# A helical minibinder against a DUF5655 domain

The target was a DUF5655 domain-containing protein from Bacillales: MPSFKNIKKAFQIVEYKGLAIDAYISNKELVKRRLSDKEFVVGFKKVRTDGSLTKKFATLMMIKGCPNLILHIGKKRGGLGLEKQNEVDEKLGQSYDRSEMQINEKPNEVFIRLDWVNDLEDIKEFIDEAYEKRE

The starting binder was a helical protein of 88 residues: MSLEEQIEFTRMMLRVHRLVLEINASPKVLQMLYILLDKEFLKAAFGEEAEEAYKIIEKMKKKPTEEGIKELIKVLEKRLKKLEKEAQ

Predicted structure:
Amino acid sequence: MPSFKNIKKAFQIVEYKGLAIDAYISNKELVKRRLSDKEFVVGFKKVRTDGSLTKKFATLMMIKGCPNLILHIGKKRGGLGLEKQNEVDEKLGQSYDRSEMQINEKPNEVFIRLDWVNDLEDIKEFIDEAYEKRE
Amino acid sequence: MSLEEQIEFTRMMLRVHRLVLEINASPKVLQMLYILLDKEFLKAAFGEEAEEAYKIIEKMKKKPTEEGIKELIKVLEKRLKKLEKEAQ
């Protein structure tokens, strides 16, 4: 059971950072907020010219009680997510621990703890890249 | 759970739910927070209002709506009024 201190921290992160990120992504052209089949996950997809939806390019979800933004960047192979993870980590002055569980097995995903984001401007370029590259 | 913590949590809940409405954010974002709130915690925080709040939160976990947010705000306002009166 999480402590009240941790509950308070998660609420503050969502209030100050999560909602701003949701608004920023949702205001992009041809973006659709997608309800996940799994509860408690906010996915973002693009609408193609034929009206169909792409795969997700961004996801907001809780990971181990911490709000995270996941960017789906890169190609099937080549571990582009790991390269982008290093870029994001360097920008934020942090090091995301990808050694746990299934995160190491997702080479096209970049994980961003929202408690590490002091300024949304610091991550907009990565959000924009995920958005632009999603086809 | 102390009276001060109950007041602080109730105000936090009000503030975040009101903000979602104010900026027209997705009600679904609130589901990220609801997974932290088990039934025992809600009983401790909301006392007499816990059952009503829990029912609304369970509906919001399945179908997040602006109407559910508005319903929960009413319950939280009632709770806060009682807590502030108790704190006098």

The site spanned a helical face of the target and the strands beside it. Binder helix 1 lay along target F4, F11, E15 and L19, with salt bridges from binder E8 to target K8 and from binder R15 to target E15. Binder helix 2 reached from the same face to target L35, F40, V42 and L60 to M62 on the strands and loops.

All structures and outcomes here were computed, and none was tested in the laboratory. Each mutant was made from the parent sequence, meaning the best design up to that point, and compared with it. Every change was in the binder.

## The face around target F4 and F11

Mutant 1 combined Q6->R in helix 1 with E66->K in helix 5. Neither original residue had lasting contact with the target. The pair was predicted to destabilize the complex greatly, and no reliable binding arrangement emerged. Contacts did not explain this. Both changes added positive charge, which may have been unwelcome near the lysine-rich start of the target.

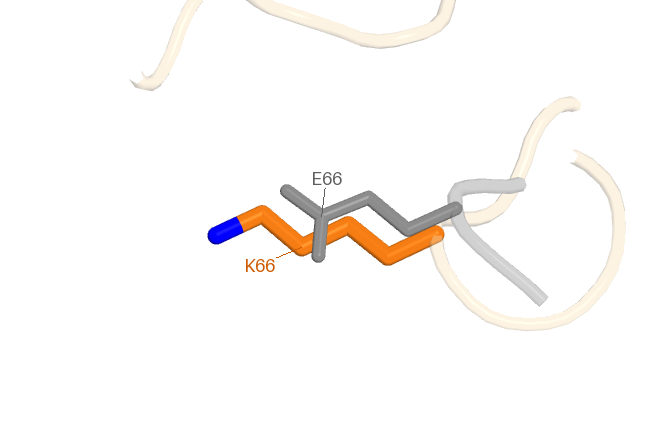
The E66->K change, with the old side chain gray and the new one orange; target residues, blue in the close-ups, are too distant to appear here. The close-ups each come from a single predicted structure, whose polar contacts are dashed; the discussion ignores those that don't recur across predictions.

Mutant 2 carried F9->L alone, replacing a helix 1 ring that lay against target F4 and F11. The prediction was a large destabilization, with the binder's position left uncertain. Leucine is hydrophobic too, but it is smaller and lacks a flat aromatic face, so it probably fitted less well against the two target rings.

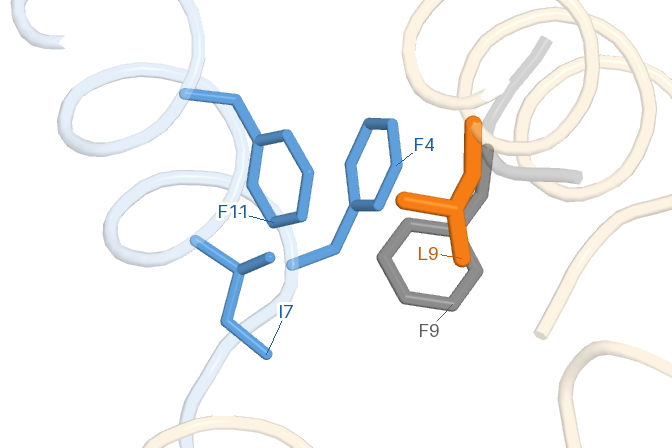
The F9->L change beside target F4, I7 and F11.

In mutant 3, E5->K reversed the charge of a helix 1 residue that rested on target F4. This too was predicted to destabilize the complex severely, and the binder could not be placed with confidence. Lysine has enough hydrocarbon to cover a ring, so the likelier difficulty was its positive charge near target lysines such as K8.

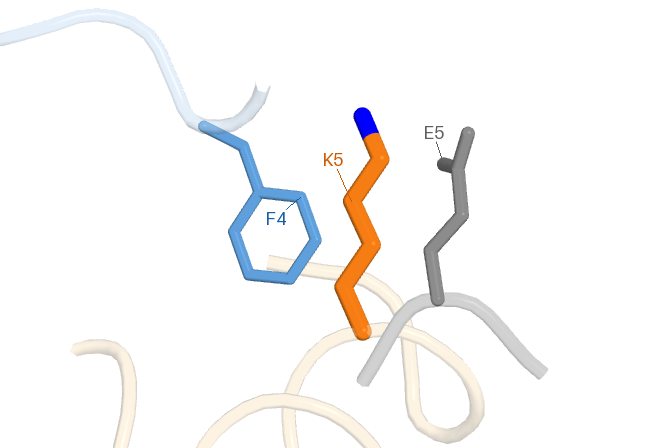
The E5->K change beside target F4.

Mutant 4 made the change M13->L, where the helix 1 methionine touched target F11. It was predicted to destabilize the complex, though less drastically than the preceding mutants, and its placement was again uncertain. A flexible, unbranched methionine may have followed the target ring more closely than a branched leucine could.

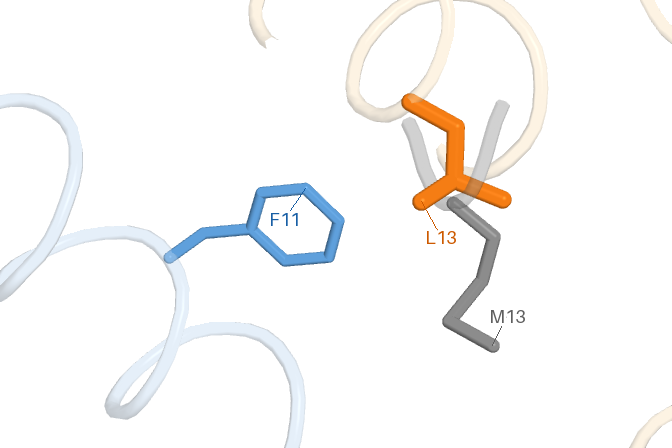
The M13->L change beside target F11.

Mutant 5 brought together I23->S, V29->A and L33->P. Binder I23, in the loop after helix 1, had touched target L19. In helix 2, V29 had met target L19 and D22, while L33 had covered target A10, F11 and V14. A large destabilization was predicted, without a dependable model of the complex. All three changes removed hydrophobic surface, and proline also interrupts a helix's backbone hydrogen bonds, so any of them could have contributed.

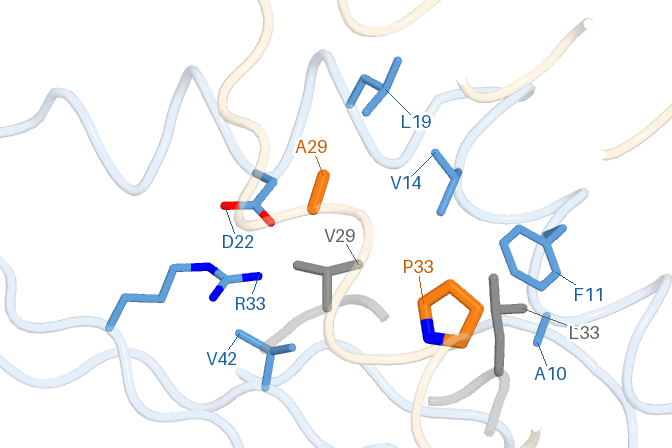
The L33->P and V29->A changes with target A10, F11, V14, L19, D22, R33 and V42.

Mutant 6 paired M12->E, at a helix 1 residue lying against target K8 and F11, with F41->I, at a helix 3 residue lying against target F4 and I7. Together they were predicted to destabilize the complex sharply, leaving the binding mode unresolved. Glutamate might have paired with target K8, but it would also have put a charge beside target F11, and isoleucine offered less surface than phenylalanine. The two effects could not be separated.

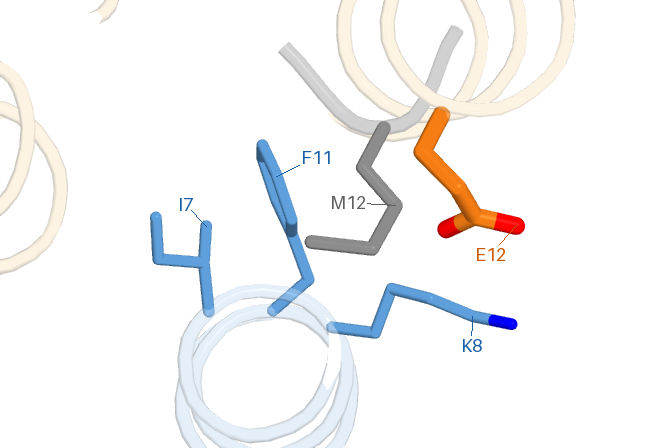
The M12->E change beside target I7, K8 and F11.

Mutant 7 contained E5->D, L37->F and E40->I. Binder E5 had touched target F4, the loop residue L37 had touched target I7 and F11, and E40 in helix 3 had only grazed target M1. The set was predicted to be strongly destabilizing and gave no trustworthy arrangement. The larger ring may have crowded the target, or aspartate, a poor helix former, may have unsettled helix 1. The starting design remained the parent sequence.

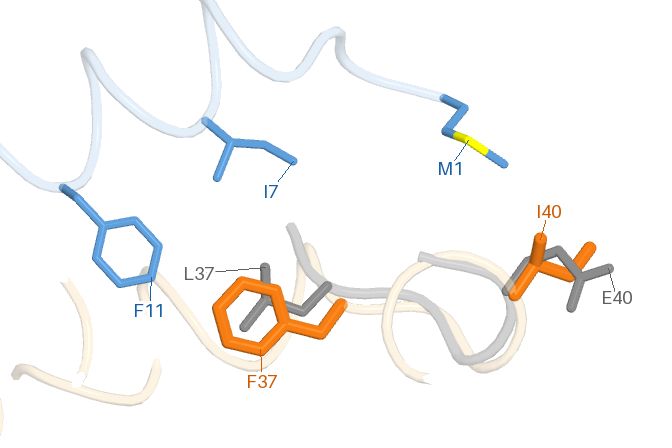
The L37->F and E40->I changes, overlaid on the parent's pose, with target M1, I7 and F11.

## Helix 2 and its neighboring surfaces

Mutant 8 introduced K28->Q near the start of helix 2, where the lysine lay against target L35 and V42. The change was predicted to stabilize the complex greatly. Glutamine touched the same residues, so new contacts did not account for the gain. Target R33 and K38 were nearby, and removing a positive charge probably relieved repulsion while preserving the packing. Q28 was carried into the parent sequence.

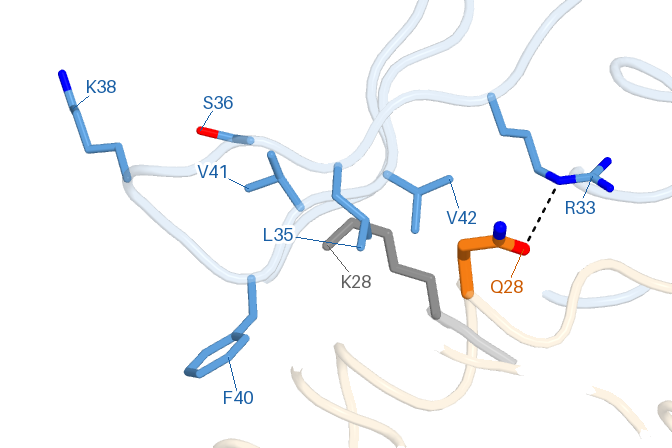
The K28->Q change with target R33, L35, S36, K38, F40, V41 and V42.

Mutant 9 enlarged three hydrophobic residues through V16->I, A25->V and V29->I. Binder V16 had touched target F11 and E15, A25 in the loop had touched target L19, and V29 had touched target L19 and D22. The combination was predicted to stabilize the complex.

Binder I16 now also reached target V14, and V25 spread over target L19, D22 and A23. Binder I29 met target V14 and L19, while the unchanged binder V20 lost its contact with target L19. The extra carbon probably filled gaps along the target helix, although no single change could be credited. All three entered the parent sequence.

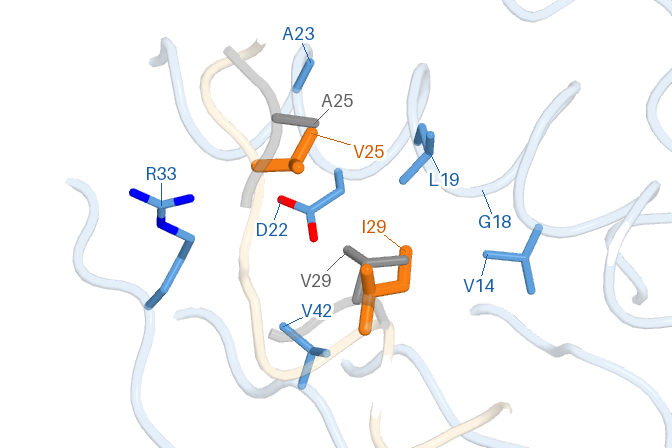
The V29->I and A25->V changes with target V14, G18, L19, D22, A23, R33 and V42.

Mutant 10 consisted of I29->P, L36->P and K61->Y. In the parent, I29 contacted target V14 and L19, L36 contacted target M62, and K61 in helix 4 contacted target F40. The calculation predicted a severe destabilization and could not settle on a bound position. Two prolines probably distorted helix 2, which left the effect of the tyrosine unknown.

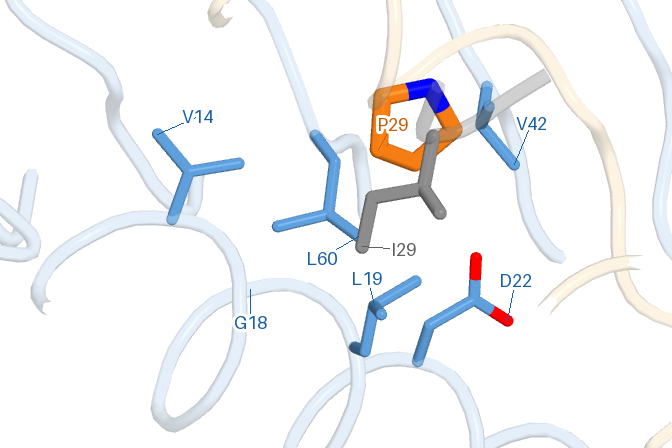
The I29->P change with target V14, G18, L19, D22, V42 and L60.

Mutant 11 restored two starting residues, by V25->A and Q28->K, and added I35->H in helix 2. Binder V25 had covered target L19, D22 and A23, Q28 had touched target L35, and I35 had touched target F40 and M62. The complex was predicted to be greatly destabilized.

Alanine only brushed target L19, lysine made marginal contact with target R33 and V42, and histidine kept target F40 but not M62. Binder Q31 and K61 also lost target F40. The returning positive charge was a plausible cause, given mutant 8, but thinner packing at the other positions may have added to it.

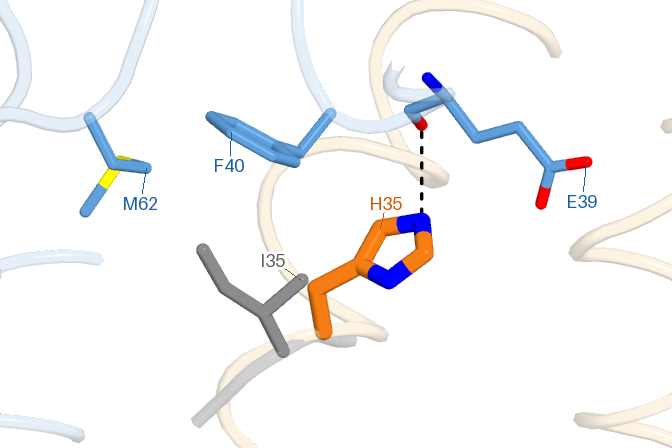
The I35->H change beside target E39, F40 and M62.

Mutant 12 combined M12->E, V25->A and Q28->F, altering residues that touched target K8 and F11, target L19, D22 and A23, and target L35, respectively. It was predicted to destabilize the complex heavily, and no credible docking was found. As in mutant 6, a charge beside target F11 may have been costly. With the loop's valine also removed, the result said little about phenylalanine at binder position 28.

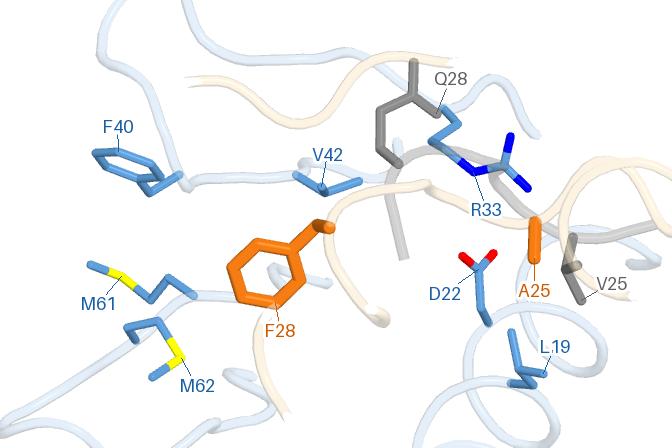
The Q28->F and V25->A changes with target L19, D22, R33, F40, V42, M61 and M62.

Mutant 13 joined L19->I in helix 1 to M32->F in helix 2. Binder L19 had touched target E15 and L19, and binder M32 had sat against target L60, M61, M62 and P67. These changes were predicted to stabilize the complex.

Isoleucine kept the leucine's partners, while phenylalanine kept the methionine's and added target F40. Elsewhere, binder N24 gained a hydrogen bond to the backbone of target S26, binder M12 reached target F4, and binder Q28 regained target V42. Binder I23, S26 and I35 lost their contacts with target L19, R33 and M62, respectively. The ring may have filled the hydrophobic patch on the strands more fully, but neither change was tested alone. Both joined the parent sequence.

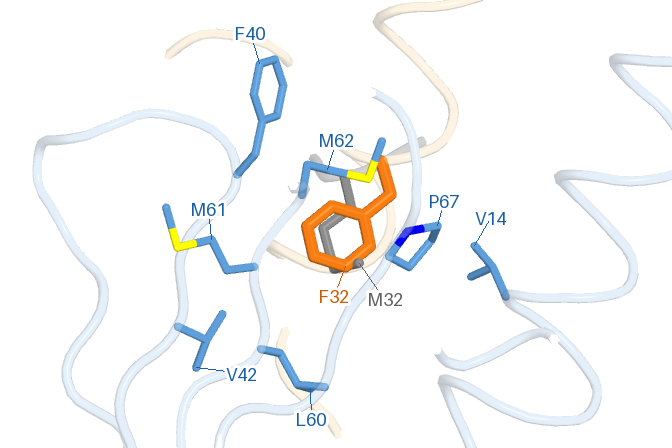
The M32->F change with target V14, F40, V42, L60, M61, M62 and P67.

## The flanks of helix 1 and the connecting loops

Mutant 14 carried only E5->L, at the glutamate resting on target F4. It was predicted to leave the stability of the complex essentially unchanged. Leucine still touched target F4, although binder M1 and M12 no longer did. A negative charge was apparently dispensable here, which supported the idea that lysine's positive charge had been the trouble in mutant 3. The parent sequence kept E5.

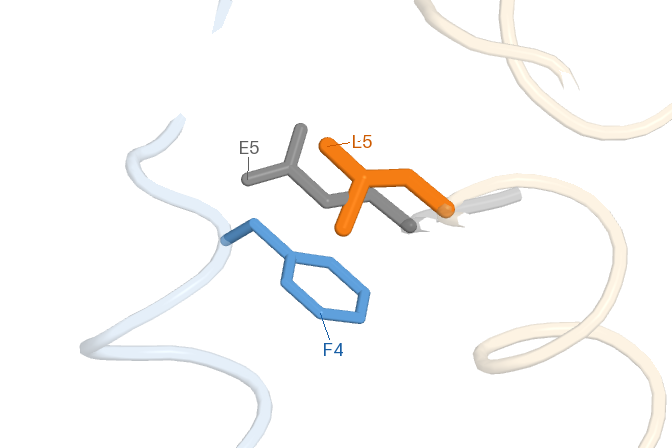
The E5->L change beside target F4.

Mutant 15 comprised F9->E, V25->A and E40->Q. Binder F9 had nestled against target F4, I7 and F11, V25 had covered target L19, D22 and A23, and E40 had lightly touched target M1. A major destabilization was predicted, and the binder's location became uncertain. Since even leucine had been a poor substitute for F9, a charged residue there was a likely contributor, though not the only candidate.

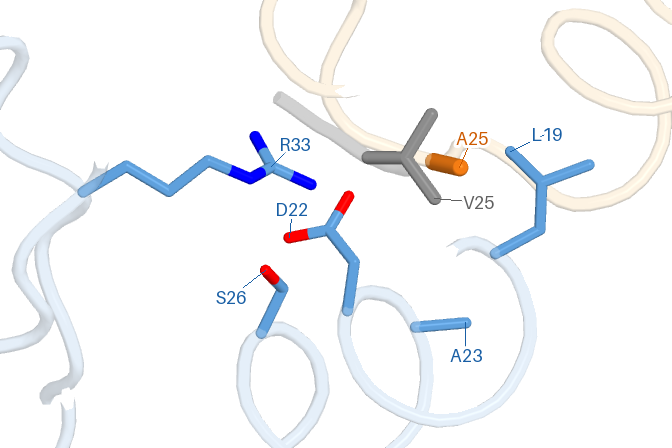
The V25->A change with target L19, D22, A23, S26 and R33.

Mutant 16 paired V20->W with N24->S. Binder V20 in helix 1 had only skimmed target L19, whereas the loop residue N24 had hydrogen-bonded to target N27, R33 and the backbone of target S26. The pair was predicted to destabilize the complex markedly.

Tryptophan lay against target L19, but binder I19 and V25 lost that residue, and V25 also lost target D22. Serine made no persistent contact. The bulky ring may have displaced its neighbors, while the short serine probably could not reach the asparagine's partners.

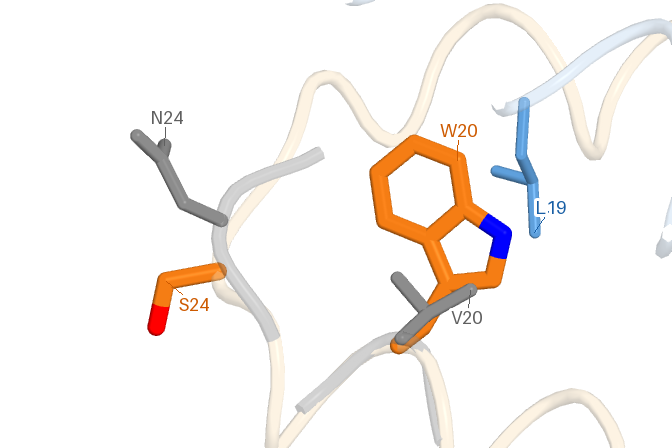
The N24->S and V20->W changes near target L19, with the parent overlaid on the mutant's pose.

In mutant 17, I16->R replaced a helix 1 residue seated against target F11, V14 and E15. The change was predicted to be highly destabilizing, with no reliable placement of the binder. Arginine could in principle have paired with target E15, but a long, charged side chain probably did not suit a largely nonpolar space that had accepted valine and isoleucine.

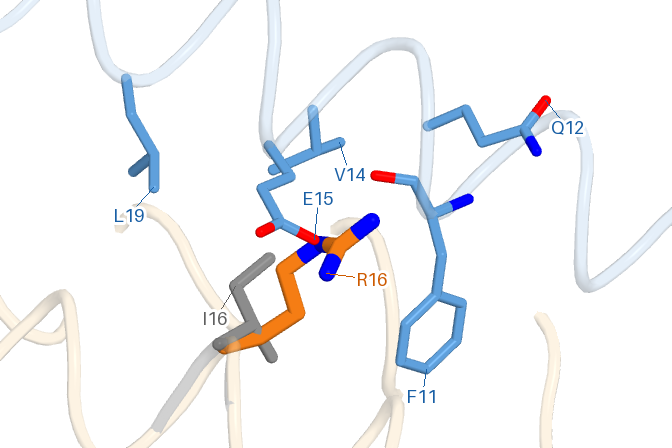
The I16->R change, overlaid on the parent's pose, with target F11, Q12, V14, E15 and L19.

Mutant 18 made three hydrophobic exchanges, I35->V, L36->M and F41->M. Binder I35 had touched target F40, L36 had loosely approached target P2, I7 and A10, and F41 had covered target M1, F4 and I7. The prediction was a large destabilization of the complex.

Valine retained target F40 and M36 settled against target A10, but M41 held only target I7. Binder M12 lost target F4, binder I29 lost target V14, and binder N24 lost its bond to the target S26 backbone. Removing the ring, as in mutant 6, may have loosened one end of the interface, although that change was never isolated.

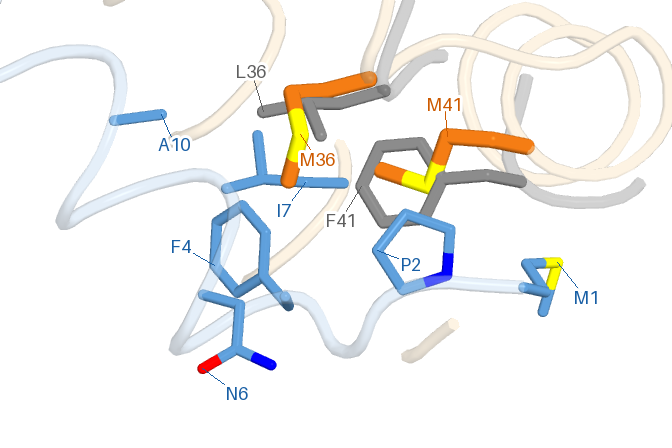
The F41->M and L36->M changes with target M1, P2, F4, N6, I7 and A10.

Mutant 19 combined R15->Y and N24->Y. Binder R15 had formed the salt bridge with target E15, and N24 had hydrogen-bonded to target S26, N27 and R33. The tyrosines were predicted to destabilize the complex greatly, and no convincing bound structure resulted. Tyrosine could not supply arginine's charge and was probably too large to reproduce asparagine's bonds. Either loss might have been responsible.

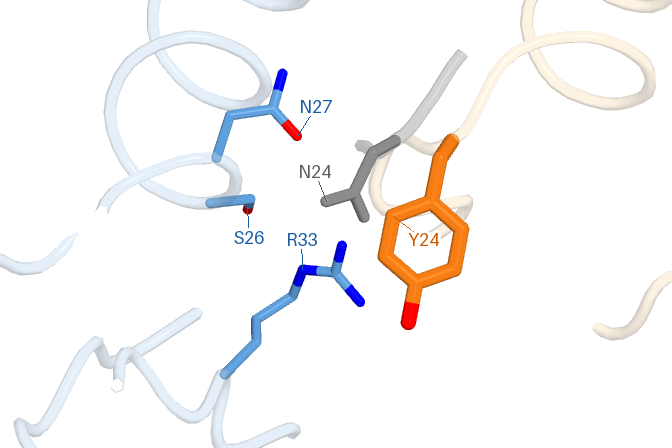
The N24->Y change beside target S26, N27 and R33.

## The interface as a whole

The best design was mutant 13, which differed from the start by V16->I, L19->I, A25->V, K28->Q, V29->I and M32->F. Its interface was modelled with confidence, and its complex was predicted to be far more stable than the starting one.

Its sequence was: MSLEEQIEFTRMMLRIHRIVLEINVSPQILQFLYILLDKEFLKAAFGEEAEEAYKIIEKMKKKPTEEGIKELIKVLEKRLKKLEKEAQ

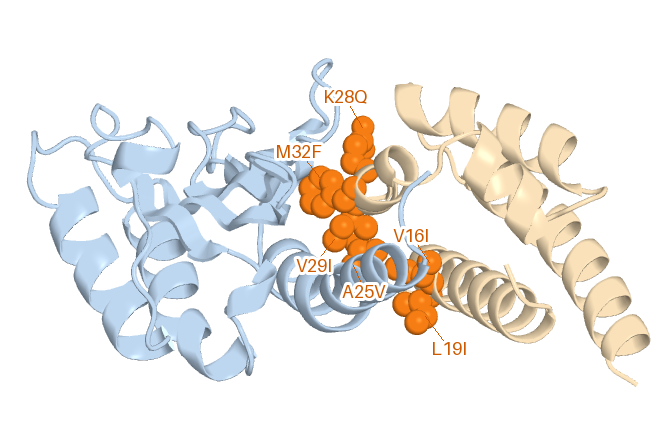
The whole final complex, with the target pale blue, the binder pale orange and the side chains that differ from the start as orange spheres.

The predictions favored close hydrophobic coverage of the target's helical face. Single changes supported an aromatic F9 against target F4, I7 and F11, a flexible M13 against target F11, and a compact nonpolar residue at binder position 16. Binder M12, L33, L37 and F41 completed that surface, while V25 and I29 covered the region around target L19, though these were tested only in combinations.

On the strands, the clearest preference was for neutral glutamine over lysine at binder position 28. The favored design also placed F32 against target F40, L60 to M62 and P67. Its polar contacts included salt bridges from binder E8 and R15 to target K8 and E15, and hydrogen bonds from binder N24 to target S26, N27 and R33 and from binder S26 to target D22.

The predictions argued against positive charge at binder positions 5, 16 and 28, although position 5 accepted either glutamate or leucine. With less certainty, they also argued against prolines in helix 2, charges at positions 9 and 12, smaller side chains at positions 25 and 41, and replacing the asparagine at position 24.